The target is the Mu-like phage E16 protein from Pasteurellaceae.

Target sequence: MQNENYRKNLIAKVHIGKSQLKMDEETYRTFLMNAVNKTSCKAMTNAELNQVLDLMAQRGAKVRSNFWGNRPSPAKAKKPYLAKITALLAKHNLTPQYADTIGKKAFGIEFIDWLAVWQLKKVIQMLSVYDNKKK

Starting minibinder sequence: MEEEEIEDLFSNLNKKQLKEAIKAAKEYIETGKPPKSGIGKIIAKILEEYLKTSDKKSAYVFINSLLIEELEFRGLFELAEKALKDNDKYLDD

A model of the two together, with the target as the first chain:
Amino acid sequence: MQNENYRKNLIAKVHIGKSQLKMDEETYRTFLMNAVNKTSCKAMTNAELNQVLDLMAQRGAKVRSNFWGNRPSPAKAKKPYLAKITALLAKHNLTPQYADTIGKKAFGIEFIDWLAVWQLKKVIQMLSVYDNKKK
Amino acid sequence: MEEEEIEDLFSNLNKKQLKEAIKAAKEYIETGKPPKSGIGKIIAKILEEYLKTSDKKSAYVFINSLLIEELEFRGLFELAEKALKDNDKYLDD
Repeated sequence: MQNENYRKNLIAKVHIGKSQLKMDEETYRTFLMNAVNKTSCKAMTNAELNQVLDLMAQRGAKVRSNFWGNRPSPAKAKKPYLAKITALLAKHNLTPQYADTIGKKAFGIEFIDWLAVWQLKKVIQMLSVYDNKKK
Repeated sequence: MEEEEIEDLFSNLNKKQLKEAIKAAKEYIETGKPPKSGIGKIIAKILEEYLKTSDKKSAYVFINSLLIEELEFRGLFELAEKALKDNDKYLDD
């Protein structure tokens, strides 16, 4: 059930991307063949469908791959805060799992992506204070 | 309206509104008649935007699949299963 809906979403987005890029049928089939050596979405794995979506996005289509599958998508309001956390982790050579550990210890929530905005702000403060303490 | 904005919108709907959205998407694609109020009007506007550049089947499956995803996240599996059967009519590749 969940896997079927996920796949149908990917295929629908490929067709939307085809239309946004104004590909006729011949161009579309050639594009798919060059991308994943297949002429039809029906023959593709989910990984190949996501690869096609990434290539269409690179060409200007407004479609997005969904590599993570069933992982809950964060609300748009959370994305700037998640980006700040990612930057702080990279600055200190820390892993994404480290951020998950902070959220789990502080709030009992398994993945950083599941935190509410106020919780994400707290994680940013904790990482920033940590950075300052190491001066 | 992009996919992330649509997902955010759907995450904020209550169960009654999600049912309304599913019905509205199906009715709009089948009849071309947009609802005049409520979440159905918003769904029709989103579909209309995608229909400017995309075929009817792809636009419907895309929007309906995002509604189904939200239902699944909430554990509303019976509603999700019903809505998924409507996708079977429209997606053929």

The structures and binding outcomes that follow are computer predictions, not measurements.

What happens when the first step changes the binder's glutamate 3 to tryptophan? Predicted binding is far weaker, and the starting sequence remains the working design. Glu3, in the first helix, lies against the target's Lys13 and Arg64 and forms salt bridges with both. Tryptophan is bulky and uncharged, so it probably cannot serve this positive patch, although the model finds no reliable placement for the variant.

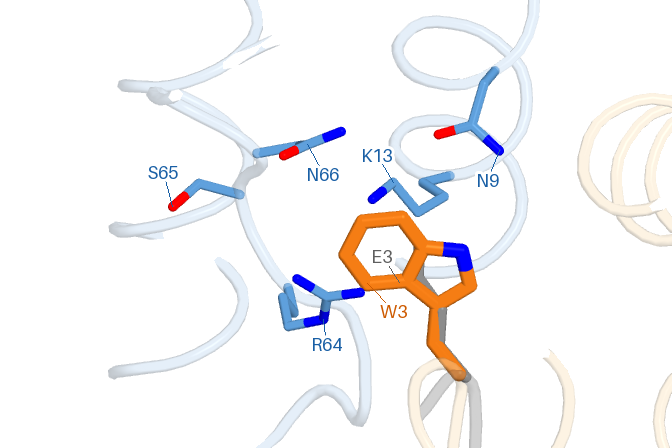
Glutamate 3 to tryptophan, overlaid on the earlier pose near target Lys13 and Arg64, with the old side chain gray, the new one orange and target residues blue. In every panel, a dashed line is a polar contact in that particular model; only those that persist from model to model count as bonds in the text.

How does glutamate 3 to threonine fare? The modelled interaction gets much weaker, and the substitution is dropped. With the binding arrangement uncertain, the new contacts cannot be read. Threonine is small and polar, which suggests that bulk is not the only issue: it has neither the charge nor the reach that Glu3 offers the target's Lys13 and Arg64.

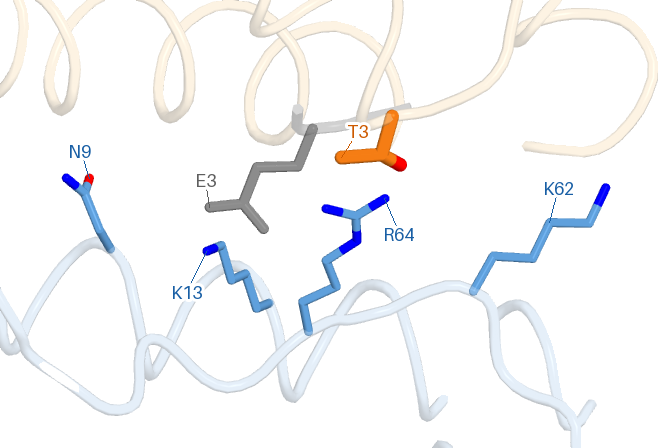
Glutamate 3 to threonine, with target Asn9, Lys13, Lys62 and Arg64.

What about aspartate 93 to arginine, at the binder's other end? This variant is predicted to bind far more weakly and is set aside. Asp93, in the terminal loop, hydrogen bonds to the target's Ser40 and to the backbone of Cys41 and Lys42. The arginine variant has no dependable pose. A long, positive side chain may be hard to fit so close to the target's backbone and Lys42.

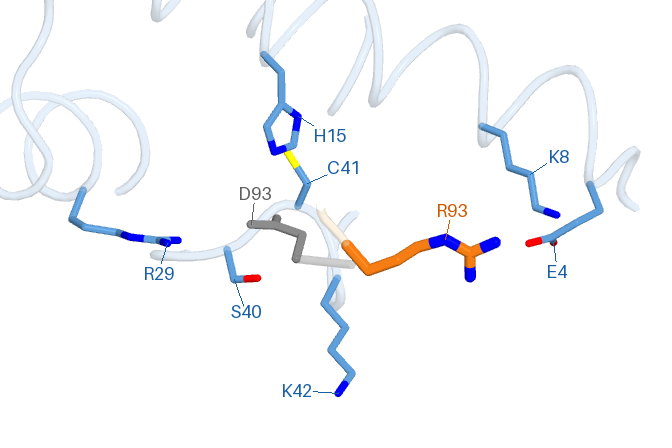
Aspartate 93 to arginine, with target Ser40, Cys41 and Lys42.

What does glutamate 3 to aspartate do? It is expected to reduce affinity sharply, so Glu3 stays. Aspartate keeps the negative charge but is one carbon shorter, and the model can no longer place the binder with confidence. The salt bridges to the target's Lys13 and Arg64 therefore seem to depend on length as well as charge.

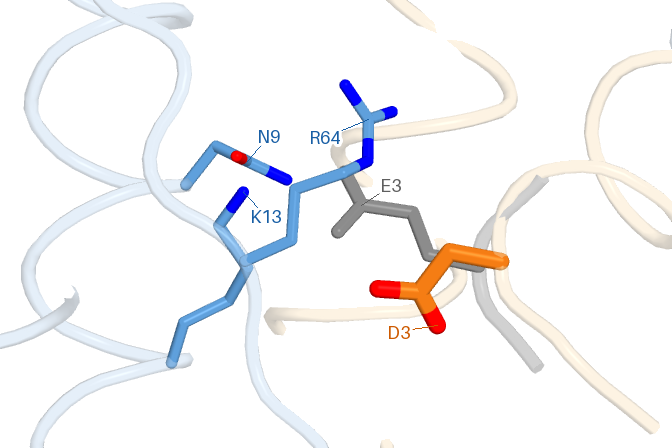
Glutamate 3 to aspartate, overlaid on the earlier pose beside target Asn9, Lys13 and Arg64.

How does the design respond to aspartate 93 to tyrosine? It is predicted to bind much worse, and the substitution is not kept. No trustworthy pose emerges to show what replaces the hydrogen bonds to the target's Ser40, Cys41 and Lys42. Tyrosine is neutral but, like arginine, large, so size is a plausible problem for both.

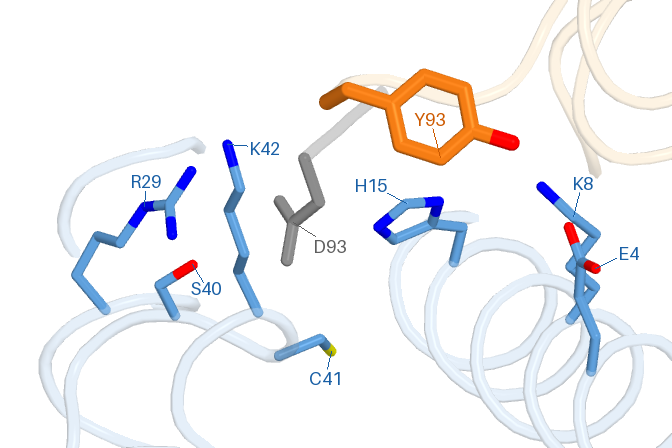
Aspartate 93 to tyrosine, overlaid on the earlier pose near target Ser40, Cys41 and Lys42.

What comes of combining alanine 25 to serine, serine 54 to threonine and aspartate 88 to asparagine? The modelled interaction gets stronger, and all three enter the working design. Position 25, in the second helix, has no lasting target contact before or after. Loop residue 54 rests against the target's Ile16 either way, now with an extra methyl group.

In the fifth helix, Asp88 forms a salt bridge with the target's Lys8 but sits near the like charge of its Glu4. Asn88 gives up that bridge and hydrogen bonds to Glu4 instead, while the binder's Glu72 loses contact with target Gln2. Relief of repulsion could explain the gain, but no single substitution can be credited.

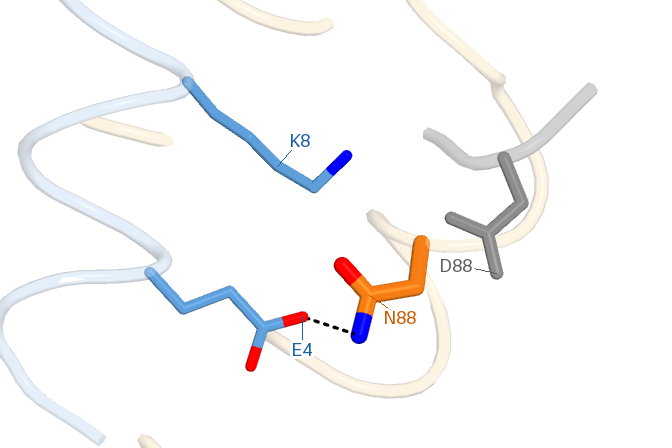
Aspartate 88 to asparagine, with target Glu4 and Lys8.

What if a step changes phenylalanine 62 to tyrosine, isoleucine 68 to phenylalanine and glutamate 69 to phenylalanine? Predicted binding is weaker, and none is retained. All lie in the fourth helix. Tyr62 keeps the contacts with the target's Lys13 and Ile16, and Phe68 still meets its Asn5. Position 69 moves from target Asn70 to Tyr6 and Asn9, and the binder's Glu4 loses its salt bridge to Arg64. The added bulk may disturb the fit, though the effects of the three cannot be separated.

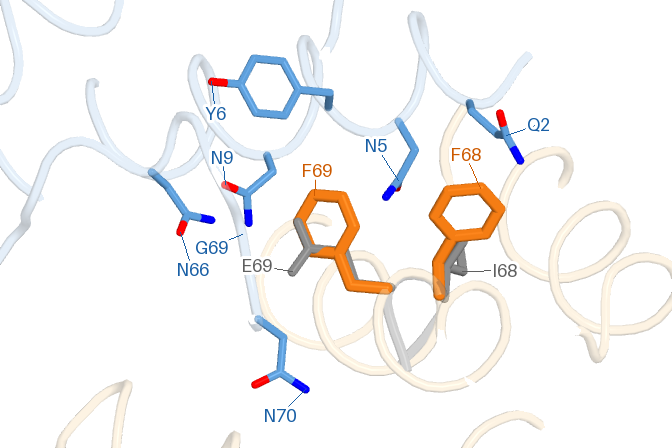
Isoleucine 68 to phenylalanine and glutamate 69 to phenylalanine, with target Asn5, Tyr6, Asn9 and Asn70.

Where does valine 61 to tyrosine lead? The variant is predicted to bind worse, so valine stays. Val61, in the fourth helix, nestles against the target's Lys8 and Ala12, whereas tyrosine only grazes Ala12 and the binder shifts position. The binder's Ser58 gains a hydrogen bond to target His15, but its Glu4 loses the salt bridge to Arg64. The ring is probably too large for a spot that suits a compact hydrophobic group.

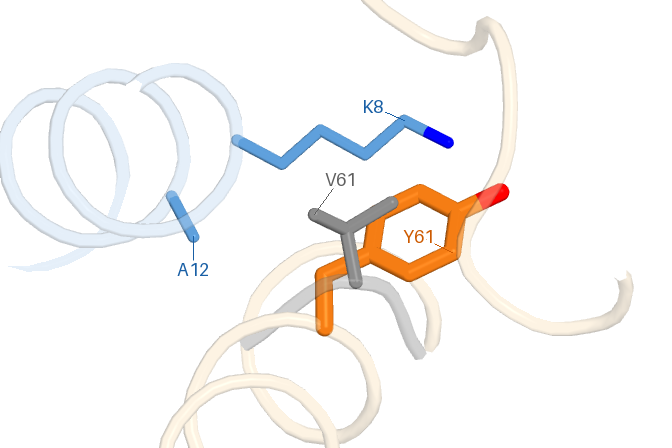
Valine 61 to tyrosine, with target Lys8 and Ala12.

What is the effect of serine 65 to arginine, one helical turn along? Affinity is expected to fall steeply, and the working design is unchanged. Ser65 sits against the target's Asn9, hydrogen bonds to it, and also makes a backbone hydrogen bond with Asn5. The model cannot settle on a pose with arginine, likely because the helices approach too closely for so long a side chain.

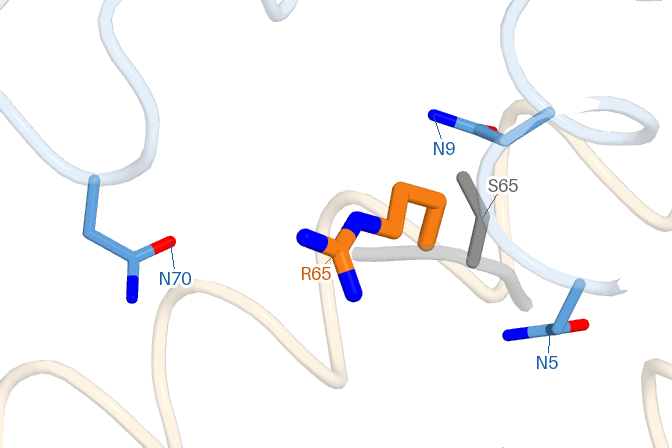
Serine 65 to arginine, with target Asn5, Asn9 and Asn70.

And serine 65 to threonine? This design is predicted to bind far more weakly, and it is discarded. Threonine retains a hydroxyl that could in principle bond to the target's Asn9, yet the pose becomes unreliable. Even one added methyl group may crowd the site or turn the hydroxyl away from its partner.

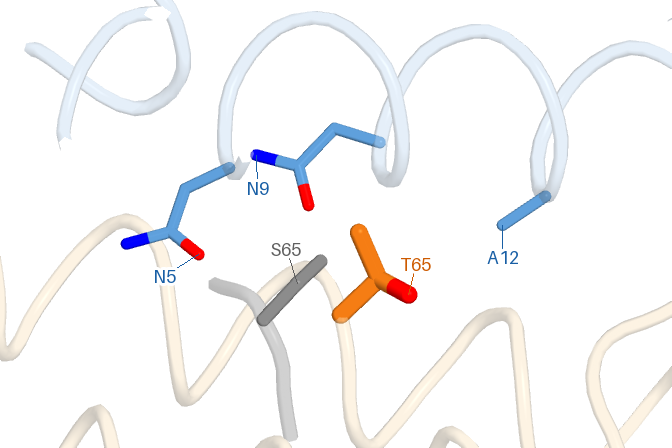
Serine 65 to threonine, with target Asn5, Asn9 and Ala12.

How does serine 65 to asparagine compare with the working design? The modelled interaction is much weaker, so Ser65 remains. An amide can both donate and accept hydrogen bonds, but no convincing arrangement against the target's Asn5 and Asn9 is found. Every replacement tried here is larger than serine, which points to limited room.

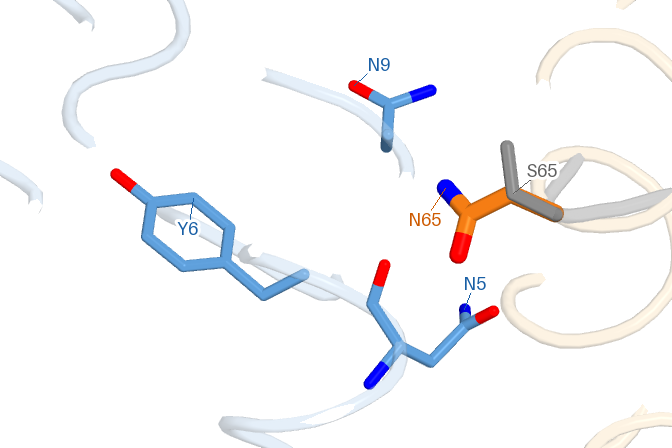
Serine 65 to asparagine, overlaid on the earlier pose beside target Asn5, Tyr6 and Asn9.

What follows from phenylalanine 73 to leucine? The variant is predicted to bind more tightly and becomes the working design. Phe73, in the fourth helix, touches the target's Pro72 in the starting complex, but by this step it has no consistent target contact, and neither does leucine. The contacts do not explain the gain. A smaller hydrophobic side chain might help indirectly, through how the binder's own helices fit together.

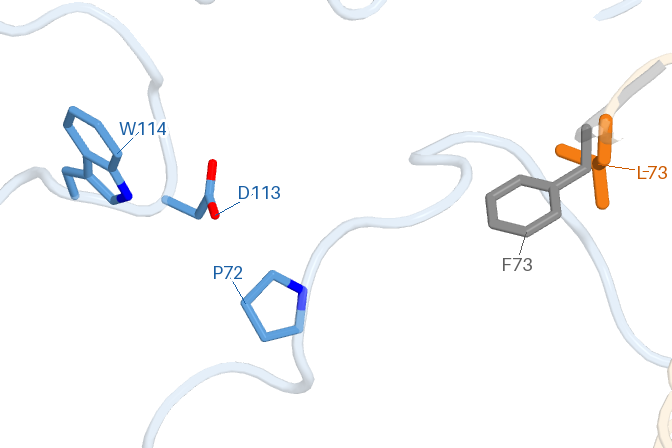
Phenylalanine 73 to leucine, with target Pro72, Asp113 and Trp114.

What happens with the binder's glutamate 4 to glutamine? Predicted binding is about the same, and the substitution is not carried forward. The salt bridge from this first-helix residue to the target's Arg64 becomes a hydrogen bond. A neutral polar group of similar length appears sufficient, perhaps because the binder's Glu3 and Glu7 can still supply negative charge to that arginine.

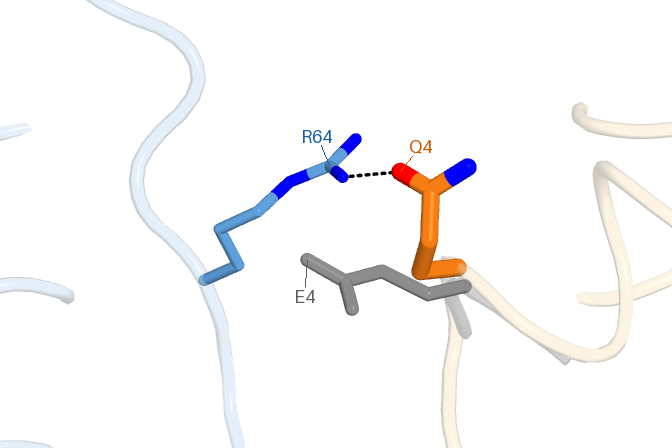
Glutamate 4 to glutamine, with target Arg64.

How does leucine 84 to phenylalanine turn out? It is expected to reduce affinity, and leucine is kept. Leu84, in the fifth helix, lies against the target's Glu4 and Asn5. Phenylalanine keeps those contacts and also reaches Met1 and Lys8, while the binder's Glu72 and Glu81 pick up target Gln2 and Met1, respectively. However, the hydrogen bonds from binder Glu72 to target Asn3 and from binder Asn88 to target Glu4 disappear. The broader contact apparently does not repay the loss of these polar pairings.

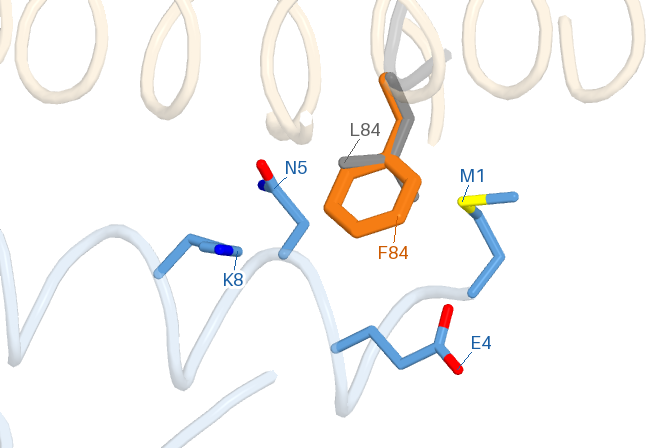
Leucine 84 to phenylalanine, with the old binder overlaid on the new pose beside target Met1, Glu4, Asn5 and Lys8.

What results from glutamate 2 to aspartate, aspartate 55 to glutamate and phenylalanine 62 to valine together? The variant is predicted to bind far worse, and all three are left behind. Of the two loop residues, Glu2 touches the target's Lys62 and Asp55 has no regular partner. Phe62 covers the target's Lys13 and Ile16, and shrinking it to valine could leave a gap. With simultaneous substitutions and an uncertain pose, that remains only a possibility.

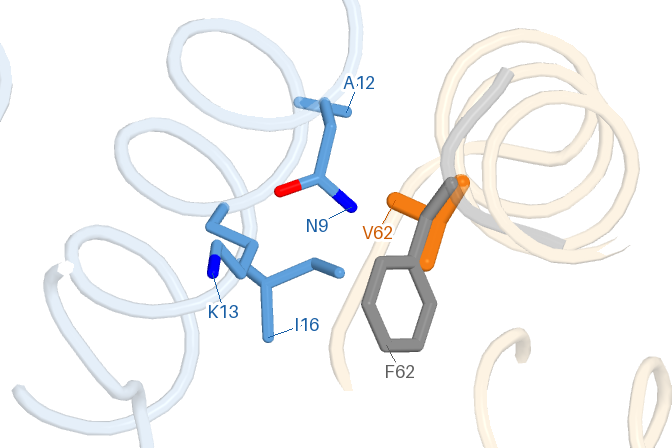
Phenylalanine 62 to valine, overlaid on the earlier pose near target Asn9, Ala12, Lys13 and Ile16.

What does glutamate 72 to arginine bring? The modelled interaction is essentially unchanged, and the working design keeps glutamate. Glu72, in the fourth helix, hydrogen bonds to the target's Asn3, which arginine merely brushes. Since both the charge reversal and the lost bond are tolerated, this contact probably contributes little on its own.

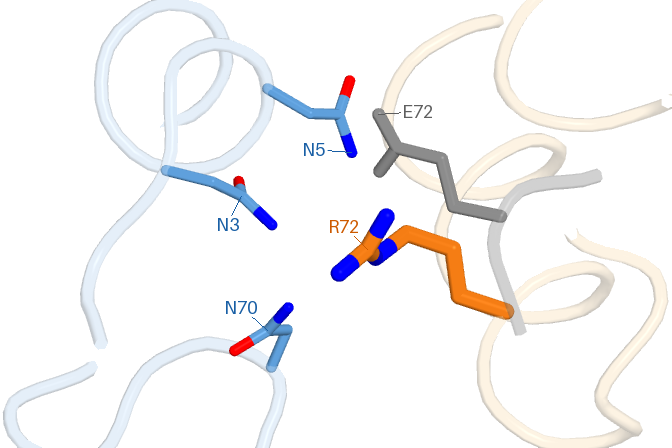
Glutamate 72 to arginine, with target Asn3, Asn5 and Asn70.

What about aspartate 93 to serine? The variant is predicted to bind about equally well and is not adopted. In the current working design, Asp93 only skims the target's Ile11, His15, Ser40, Cys41 and Lys42, and serine makes no persistent contact. The acid thus seems dispensable here. That fits a size problem for arginine and tyrosine, although those were tried in the starting design, where this residue was more closely engaged.

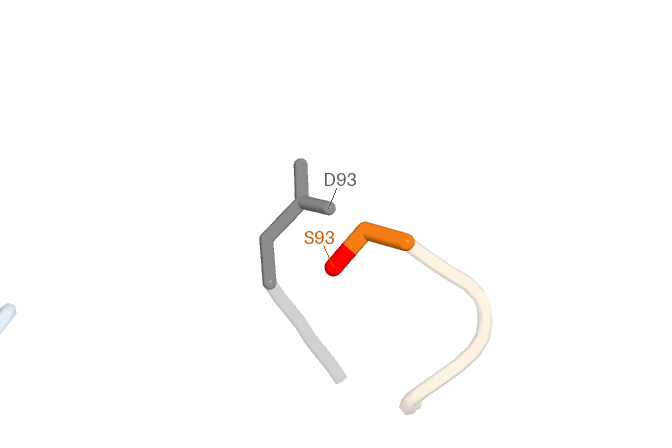
Aspartate 93 to serine, with the old binder overlaid on the new pose and no target residue near enough to draw.

How does glutamate 3 to valine fare? Predicted binding is far weaker, and Glu3 is retained. Valine is short and nonpolar, so it cannot form salt bridges with the target's Lys13 and Arg64, and the model yields no credible pose. Together with tryptophan, threonine and aspartate, it suggests that this position needs both negative charge and reach.

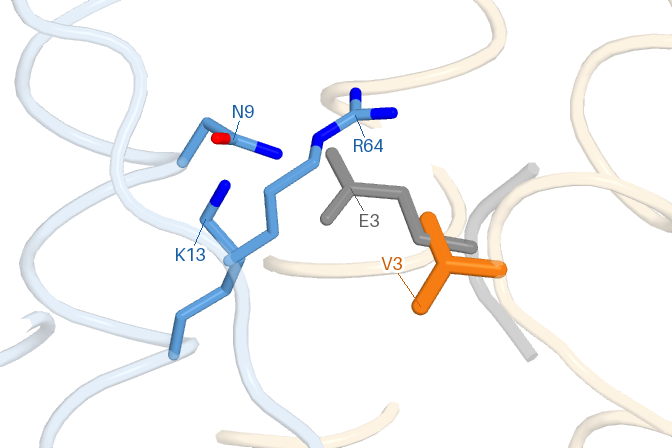
Glutamate 3 to valine, overlaid on the earlier pose beside target Asn9, Lys13 and Arg64.

Which design is best overall? It is the one carrying alanine 25 to serine, serine 54 to threonine, aspartate 88 to asparagine and phenylalanine 73 to leucine. It is predicted to bind far more tightly than the starting design, with a confidently modelled interface.

Final sequence: MEEEEIEDLFSNLNKKQLKEAIKASKEYIETGKPPKSGIGKIIAKILEEYLKTTDKKSAYVFINSLLIEELELRGLFELAEKALKDNNKYLDD

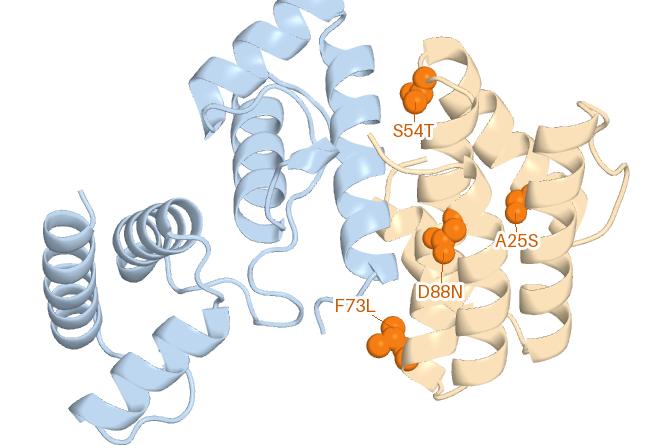
The whole final complex, with the target pale blue, the binder pale orange and the side chains that differ from the start as orange spheres.

What does this target want from a binder? The predictions favor glutamate at binder position 3 to pair with the target's Lys13 and Arg64, supported by Glu7 and by glutamate or glutamine at position 4. Along the target helix running through Asn5 to Ile16, they favor a close fit: a small serine at binder position 65 against Asn5 and Asn9, and a compact valine at 61 against Lys8 and Ala12. In the best design, the binder's Tyr50, Thr54 and Phe62 cover target Ile16, and its Ile68 meets Asn5, though none was tested alone.

Near the target's Glu4, the favored design has leucine at binder position 84 and a neutral asparagine at 88, the latter gained as part of a group. Leucine is preferred to phenylalanine at 73 for reasons the contacts do not reveal, and position 72 tolerates a charge reversal. The predictions argue against shortening or neutralizing Glu3, enlarging Ser65, placing aromatic rings at 61 or 84, and putting a bulky residue at 93.